Nanobody variants against an alphaproteobacterial glutaredoxin

The starting design is a 124-residue nanobody, modelled with all three CDR loops against a glutaredoxin from Alphaproteobacteria. Every structure and every change in binding here is a prediction, not a measurement.

Target sequence: MAKVEIYTGMMCGFCSRALRLLDSKNVQYEQIDVSLSSELRAQMRSRAGGKTSVPQIFIDGDHIGGCRELYALETAGHLDGLLAA

Starting design: QVQLQESGGGLVQPGSSLRLSCAASGFAFELRNMHWVRQAPGKGPEWVSSINGITGTKNYATSVKGRFSISRDNPSKTLYLQMNSLRPEDSAVYYCARLLYVDFETGDFEVAYRGQGTQVTVSS

The two are predicted to dock like this:
């Protein structure tokens, strides 16, 4: 099973949508809430190649991107294979 | 099983170029971010470059930016590092790697898988 990390924030609709897709796959994930932490926001930005928006998703350490990119993987049929790894 | 095999190292003079290759097998190479890391004798390991498997986005350590170019060929499951304008400080064992973690701003990283490495020596 892949290690899944997702950076999220308060009042984030795209975060909720991304989490629903992950939940539908019955995978364990670590949710990292950056709402009140400038340190965690900086960590996210550094790992995400400068991206500052939430969500940011990592599968086995690979930066996937945000909600749009996660759904694009699902639509292309690649997400299950990445998560099963 | 994940297997990574680096090649293309050698002994060259400063200012020379080398192209490293990494043959990969045992995983969906085309979906995975791939990386080069290096370790010189007596120094800690150093992240060199990364390429995203899905978007093709490339990142480089400041010490090699403008001189090194990472690339991949997904059909042949091969990762490349073109190294131009080589300097003595580039001398190291170079590893093709999958990483559990990398921070492109600090160069901090953690290795998931790597090969046995290929030696690059830049010397007068």

Numbering is sequential along each chain, with no antibody scheme. In CDR1, Leu31 rests on target His78 and Leu82, Arg32 forms salt bridges with target Asp60 and Asp62, and Asn33 also meets Asp62. In CDR2, Asn52 and Ile54 reach target His63 and Leu73, respectively. CDR3 lies along the target's helical Arg45, Ser46 and Arg47 and the nearby Gly49. Each mutant is made from and compared with the incumbent, the best design so far.

The first mutant is N33R. Binder Asn33 sits against target Asp62 and hydrogen-bonds to it through the backbone. For binding to the target, N33R is predicted to be strongly detrimental. No reliable pose emerges. Although arginine would complement the aspartate's charge, there may be too little room for it.

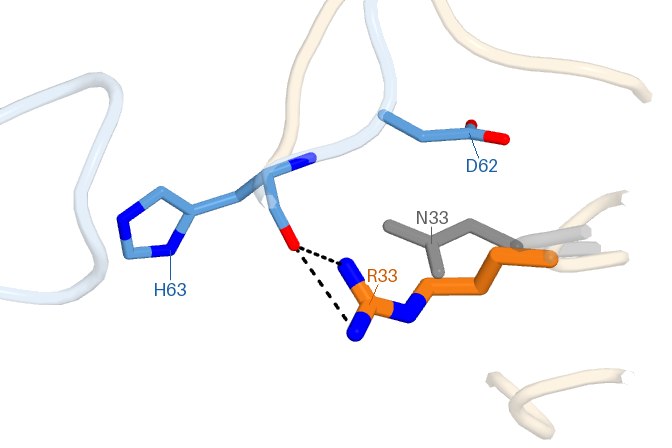
N33R beside target Asp62 and His63, with the old side chain gray, the new one orange and target residues blue. Dashes in these pictures mark polar contacts in a single prediction; the text goes by what most predictions agree on, which may be fewer bonds.

R32M replaces the CDR1 arginine that pairs with target Asp60 and Asp62. Against the incumbent, this variant is predicted to bind far more weakly. It cannot be placed on the target with confidence. Methionine is long but uncharged, so the loss of both salt bridges is the likely cause.

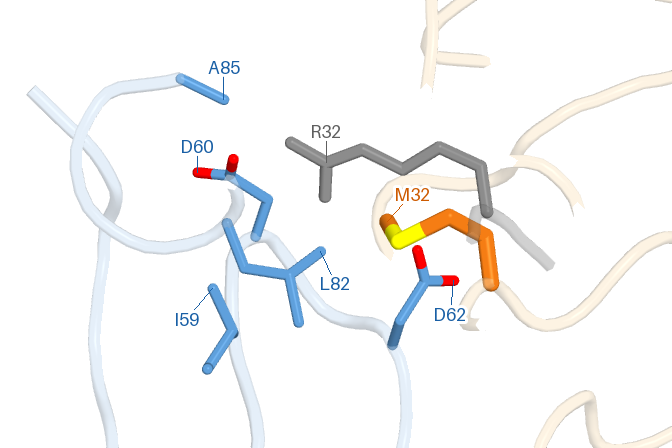
R32M with target Ile59, Asp60, Asp62, Leu82 and Ala85.

F104Y adds a hydroxyl to a CDR3 residue that touches target Gly49 and shares a backbone-to-backbone hydrogen bond with target Ser46. Once it is introduced, the computed interaction persists essentially unaltered. Tyr104 keeps both contacts and also meets target Arg47, but the hydroxyl apparently adds little. Phe104 stays.

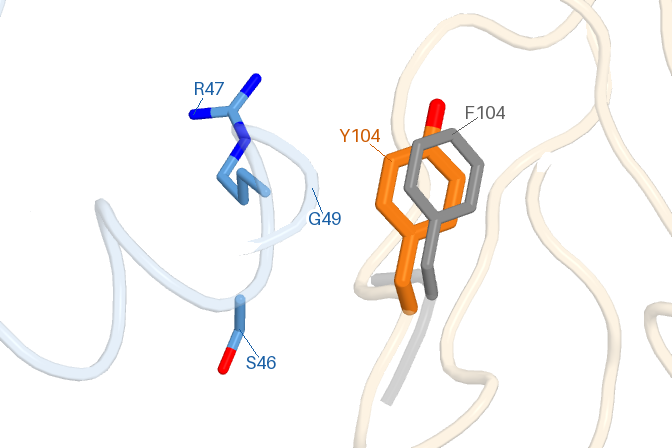
F104Y with target Ser46, Arg47 and Gly49.

T57E changes a CDR2 threonine that has no steady contact with the target. For predicted binding, the mutation is beneficial. Glu57 forms a salt bridge with Lys51 in a target loop, probably because it has both the reach and the negative charge that threonine lacks. This mutant becomes the incumbent.

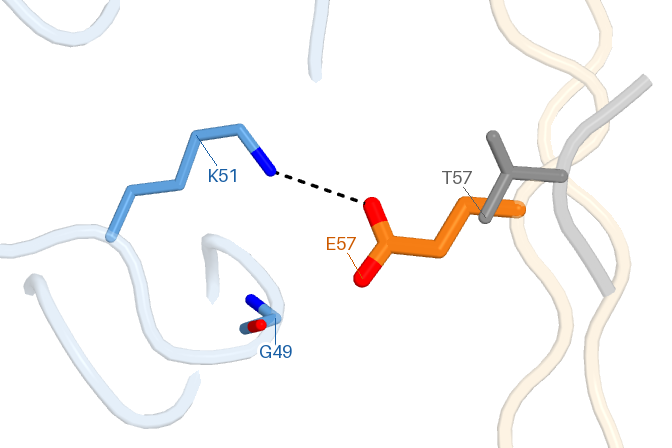
T57E with target Gly49 and Lys51.

Y101D puts an aspartate in place of the CDR3 tyrosine lying against target Arg47. The variant is expected to bind much more weakly than the incumbent, and its pose is uncertain. An aromatic ring can cover much of an arginine side chain, and a short carboxylate seems a poor substitute despite its opposite charge.

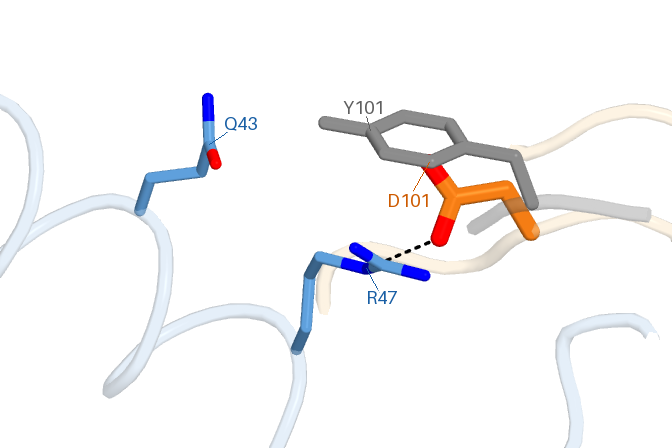
Y101D with target Gln43 and Arg47.

Y101V and F104Y come together in CDR3. In the incumbent, both original rings touch target Arg47, and Phe104 retains its contacts with target Ser46 and Gly49. With the pair introduced, the modelled interaction weakens sharply, leaving no dependable pose. Since F104Y alone is about neutral in the starting design, suspicion falls on the loss of the ring at 101.

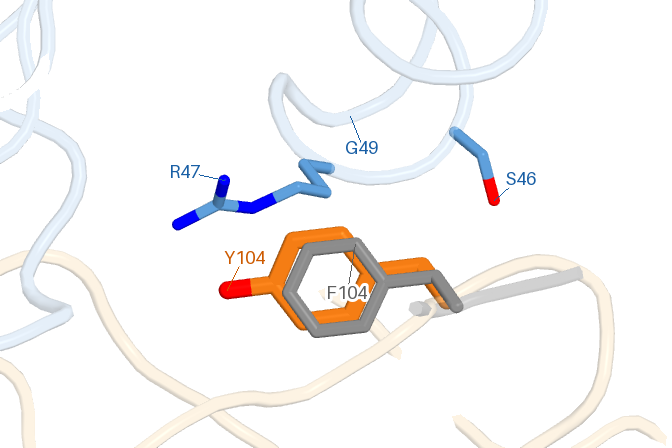
The F104Y site of the double mutant, with target Ser46, Arg47 and Gly49.

L100I and Y101F alter neighbouring CDR3 residues: Leu100 grazes target Asp60 and Gly61, and Tyr101 leans on target Arg47. The combination is predicted to be detrimental to binding. Both new residues keep the old contacts, which therefore do not explain the result. Either isoleucine's branching near the backbone or the missing hydroxyl could matter.

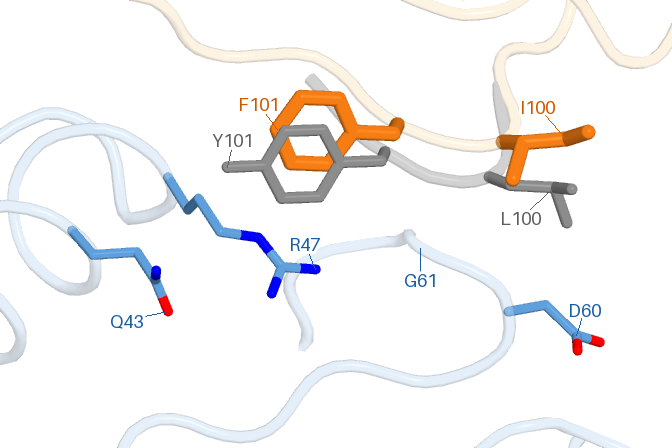
L100I and Y101F with target Gln43, Arg47, Asp60 and Gly61.

Y101E trades the binder's ring on target Arg47 for glutamate. Set against the incumbent, the variant has far weaker predicted binding. No convincing placement is found. The longer acid fails as aspartate does, suggesting that this site depends on packing more than on charge pairing.

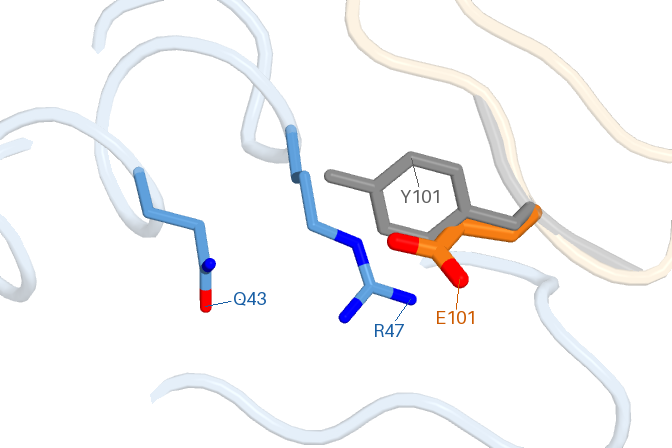
Y101E laid onto the earlier design's pose, with target Gln43 and Arg47.

E30F and N33S both fall in CDR1. Glu30 has no lasting target contact, while Asn33 packs against target Asp62 and bonds to it through the backbone. Once both are introduced, the predicted interaction strengthens greatly. Phe30 lies against target His78, and Ser33 keeps the backbone hydrogen bond. The ring plausibly adds buried surface, and serine may fit a tight spot more easily, but their contributions cannot be separated. Both join T57E in the incumbent.

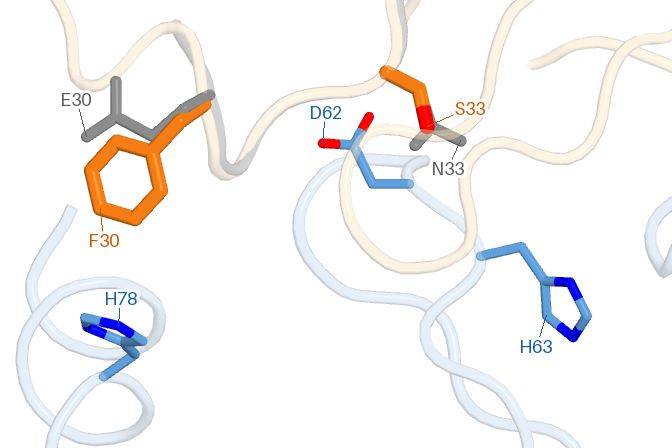
E30F and N33S with target Asp62, His63 and His78.

F104Y returns on this new background, where binder Phe104 touches target Arg47 and Gly49 and bonds to the Ser46 backbone. Its computed effect on binding is about neutral. Tyrosine makes the same contacts, consistent with the ring and main chain doing the work. The mutation is not kept.

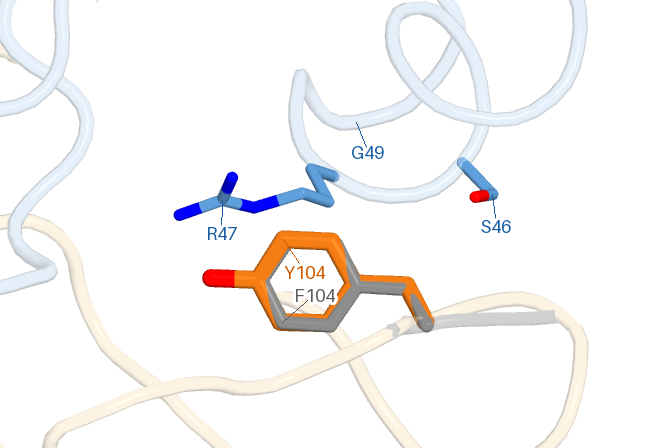
F104Y beside target Ser46, Arg47 and Gly49.

F30L and R32H replace the binder's ring on target His78 and its arginine bridging target Asp60 and Asp62. Compared with the incumbent, the variant is predicted to bind far more weakly. Leu30 finds no steady contact, and His32 offers a hydrogen bond to Asp62 in place of the salt bridges. Histidine is shorter and mostly uncharged, which fits the R32M result, though either mutation may contribute.

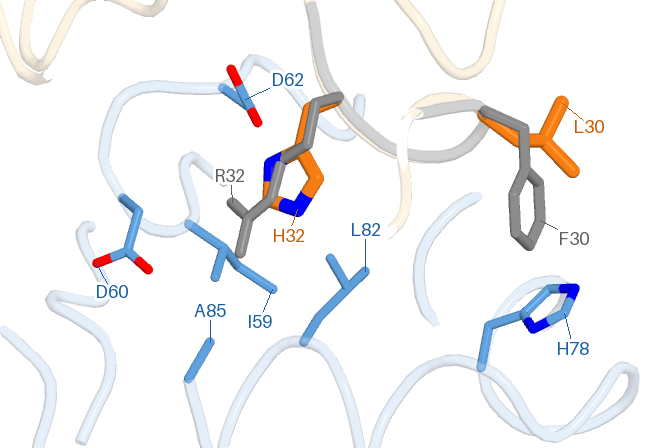
F30L and R32H with target residues including Asp60, Asp62 and His78.

L31D and D103I span two loops. Binder Leu31 sits on target His78 and Leu82, while binder Asp103 now only brushes target Ser46. With these mutations in place, the modelled interaction weakens greatly, and the pose is unresolved. Putting a charge against a largely nonpolar patch is a plausible cause, but D103I cannot be excluded.

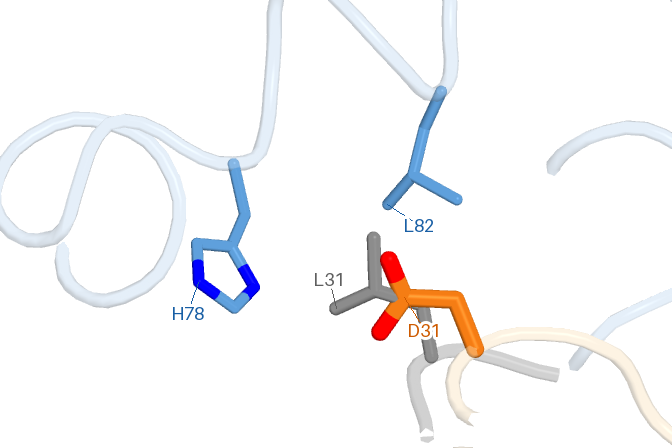
The L31D site of the double mutant, with target His78 and Leu82.

L100H changes the CDR3 leucine that skims target Asp60 and Gly61. For binding, it is predicted to be detrimental. His100 touches the same residues just as lightly, so the contacts offer no explanation. Leucine may help support the loop itself.

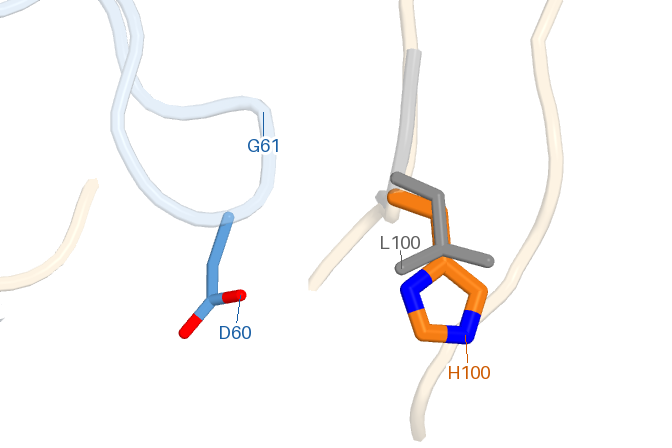
L100H with target Asp60 and Gly61.

L100P puts proline at that same binder position, at the edge of target Asp60 and Gly61. This variant is expected to bind much less tightly than the incumbent. It yields no trustworthy pose. Proline restricts the backbone and removes an amide hydrogen, which could distort CDR3.

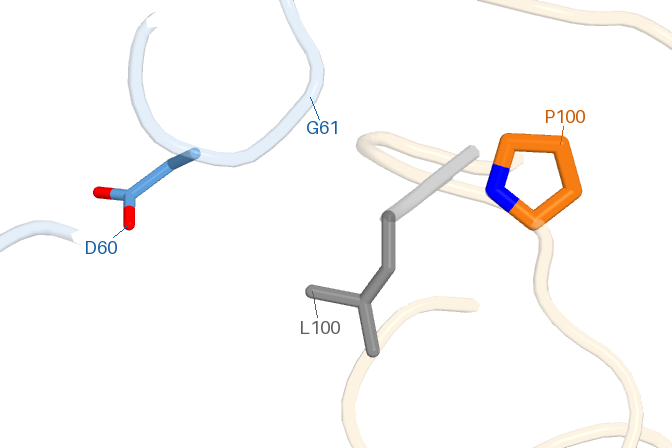
L100P laid onto the earlier design's pose, with target Asp60 and Gly61.

N52L replaces the CDR2 asparagine that hydrogen-bonds to the backbone of target His63. Once it is introduced, the computed interaction weakens severely. Leu52 rests against His63 but cannot make the bond. The target strand seems to need a polar partner here, which a hydrocarbon of similar size cannot supply.

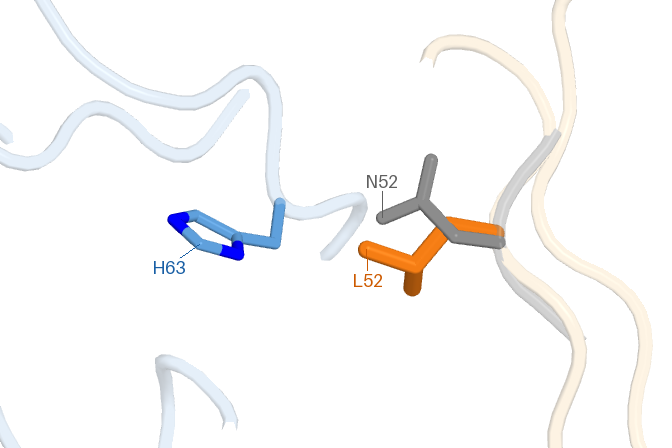
N52L with target His63.

Y101W enlarges the CDR3 ring that lies on target Arg47. The predicted effect on binding is strongly detrimental. Trp101 holds no steady target contact, and the hydrogen bond to target Ser46 passes from binder Glu105 to Asp103. The bulkier ring may shift the loop, so aromatic character alone appears insufficient.

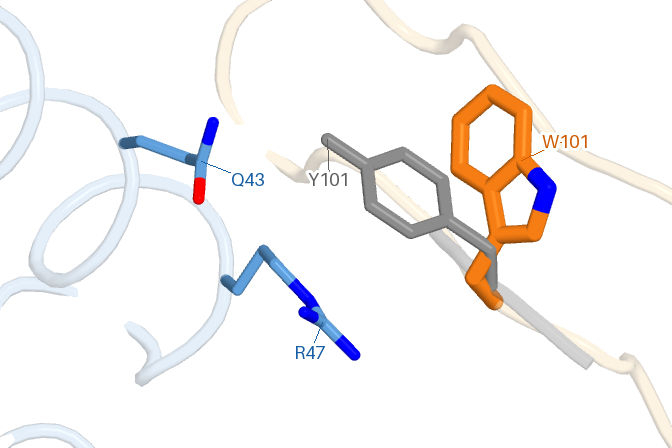
Y101W with target Gln43 and Arg47.

D103G removes a CDR3 side chain in glancing contact with target Ser46. Versus the incumbent, the variant is predicted to bind more tightly. Gly103 only grazes target Ser46 and Arg47, but its neighbours adjust. Binder Phe104 gains a backbone hydrogen bond to Ser46, while binder Glu105 settles against target Arg45 and now bonds to Ser46 through its backbone instead of its side chain. Glycine's flexibility probably lets the loop fit the helix more closely. The mutation is kept.

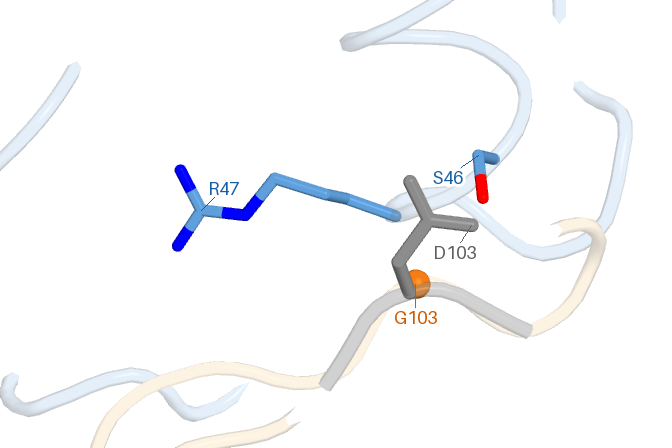
D103G with target Ser46 and Arg47.

The best design of the series carries E30F, N33S, T57E and D103G. Its predicted binding is far better than that of the start, and its interface is modelled with confidence.

Final design: QVQLQESGGGLVQPGSSLRLSCAASGFAFFLRSMHWVRQAPGKGPEWVSSINGITGEKNYATSVKGRFSISRDNPSKTLYLQMNSLRPEDSAVYYCARLLYVGFETGDFEVAYRGQGTQVTVSS

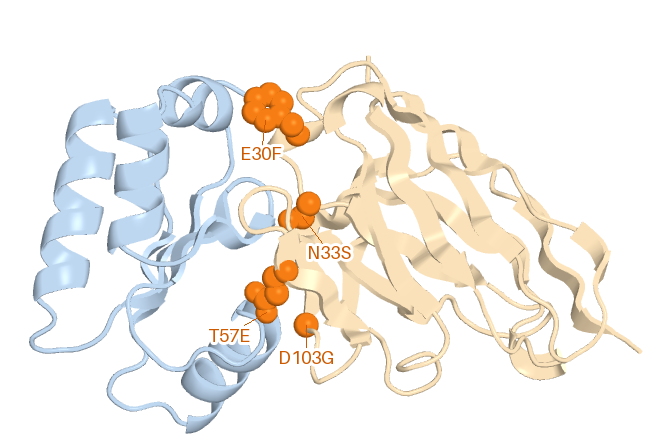
The final complex, with the target pale blue, the binder pale orange and side chains that differ from the start as orange spheres.

Against this target, the predictions favor a CDR1 that combines nonpolar packing with a positive charge: Phe30 and Leu31 over the target's His78 and Leu82 patch, Arg32 on target Asp60 and Asp62, and a small residue at 33. In CDR2 they favor a hydrogen-bonding Asn52 for the target's His63 backbone and an acidic Glu57 for target Lys51. Binder Ile54 covers target Ile64 and Leu73, though no mutant tests it. In CDR3 they favor leucine at 100, tyrosine at 101 against target Arg47, glycine at 103 and either phenylalanine or tyrosine at 104, with the unvaried Glu105 pairing with target Arg45.

The same predictions argue against removing the binder's charge at 32, placing a long arginine at 33, making 52 nonpolar, or putting histidine or proline at 100. Acids and tryptophan fare badly at 101, and paired mutations cast doubt on valine there and on aspartate at 31. An opposite charge appears to help where it adds a contact from an unused position, but not where it displaces a side chain that already fits.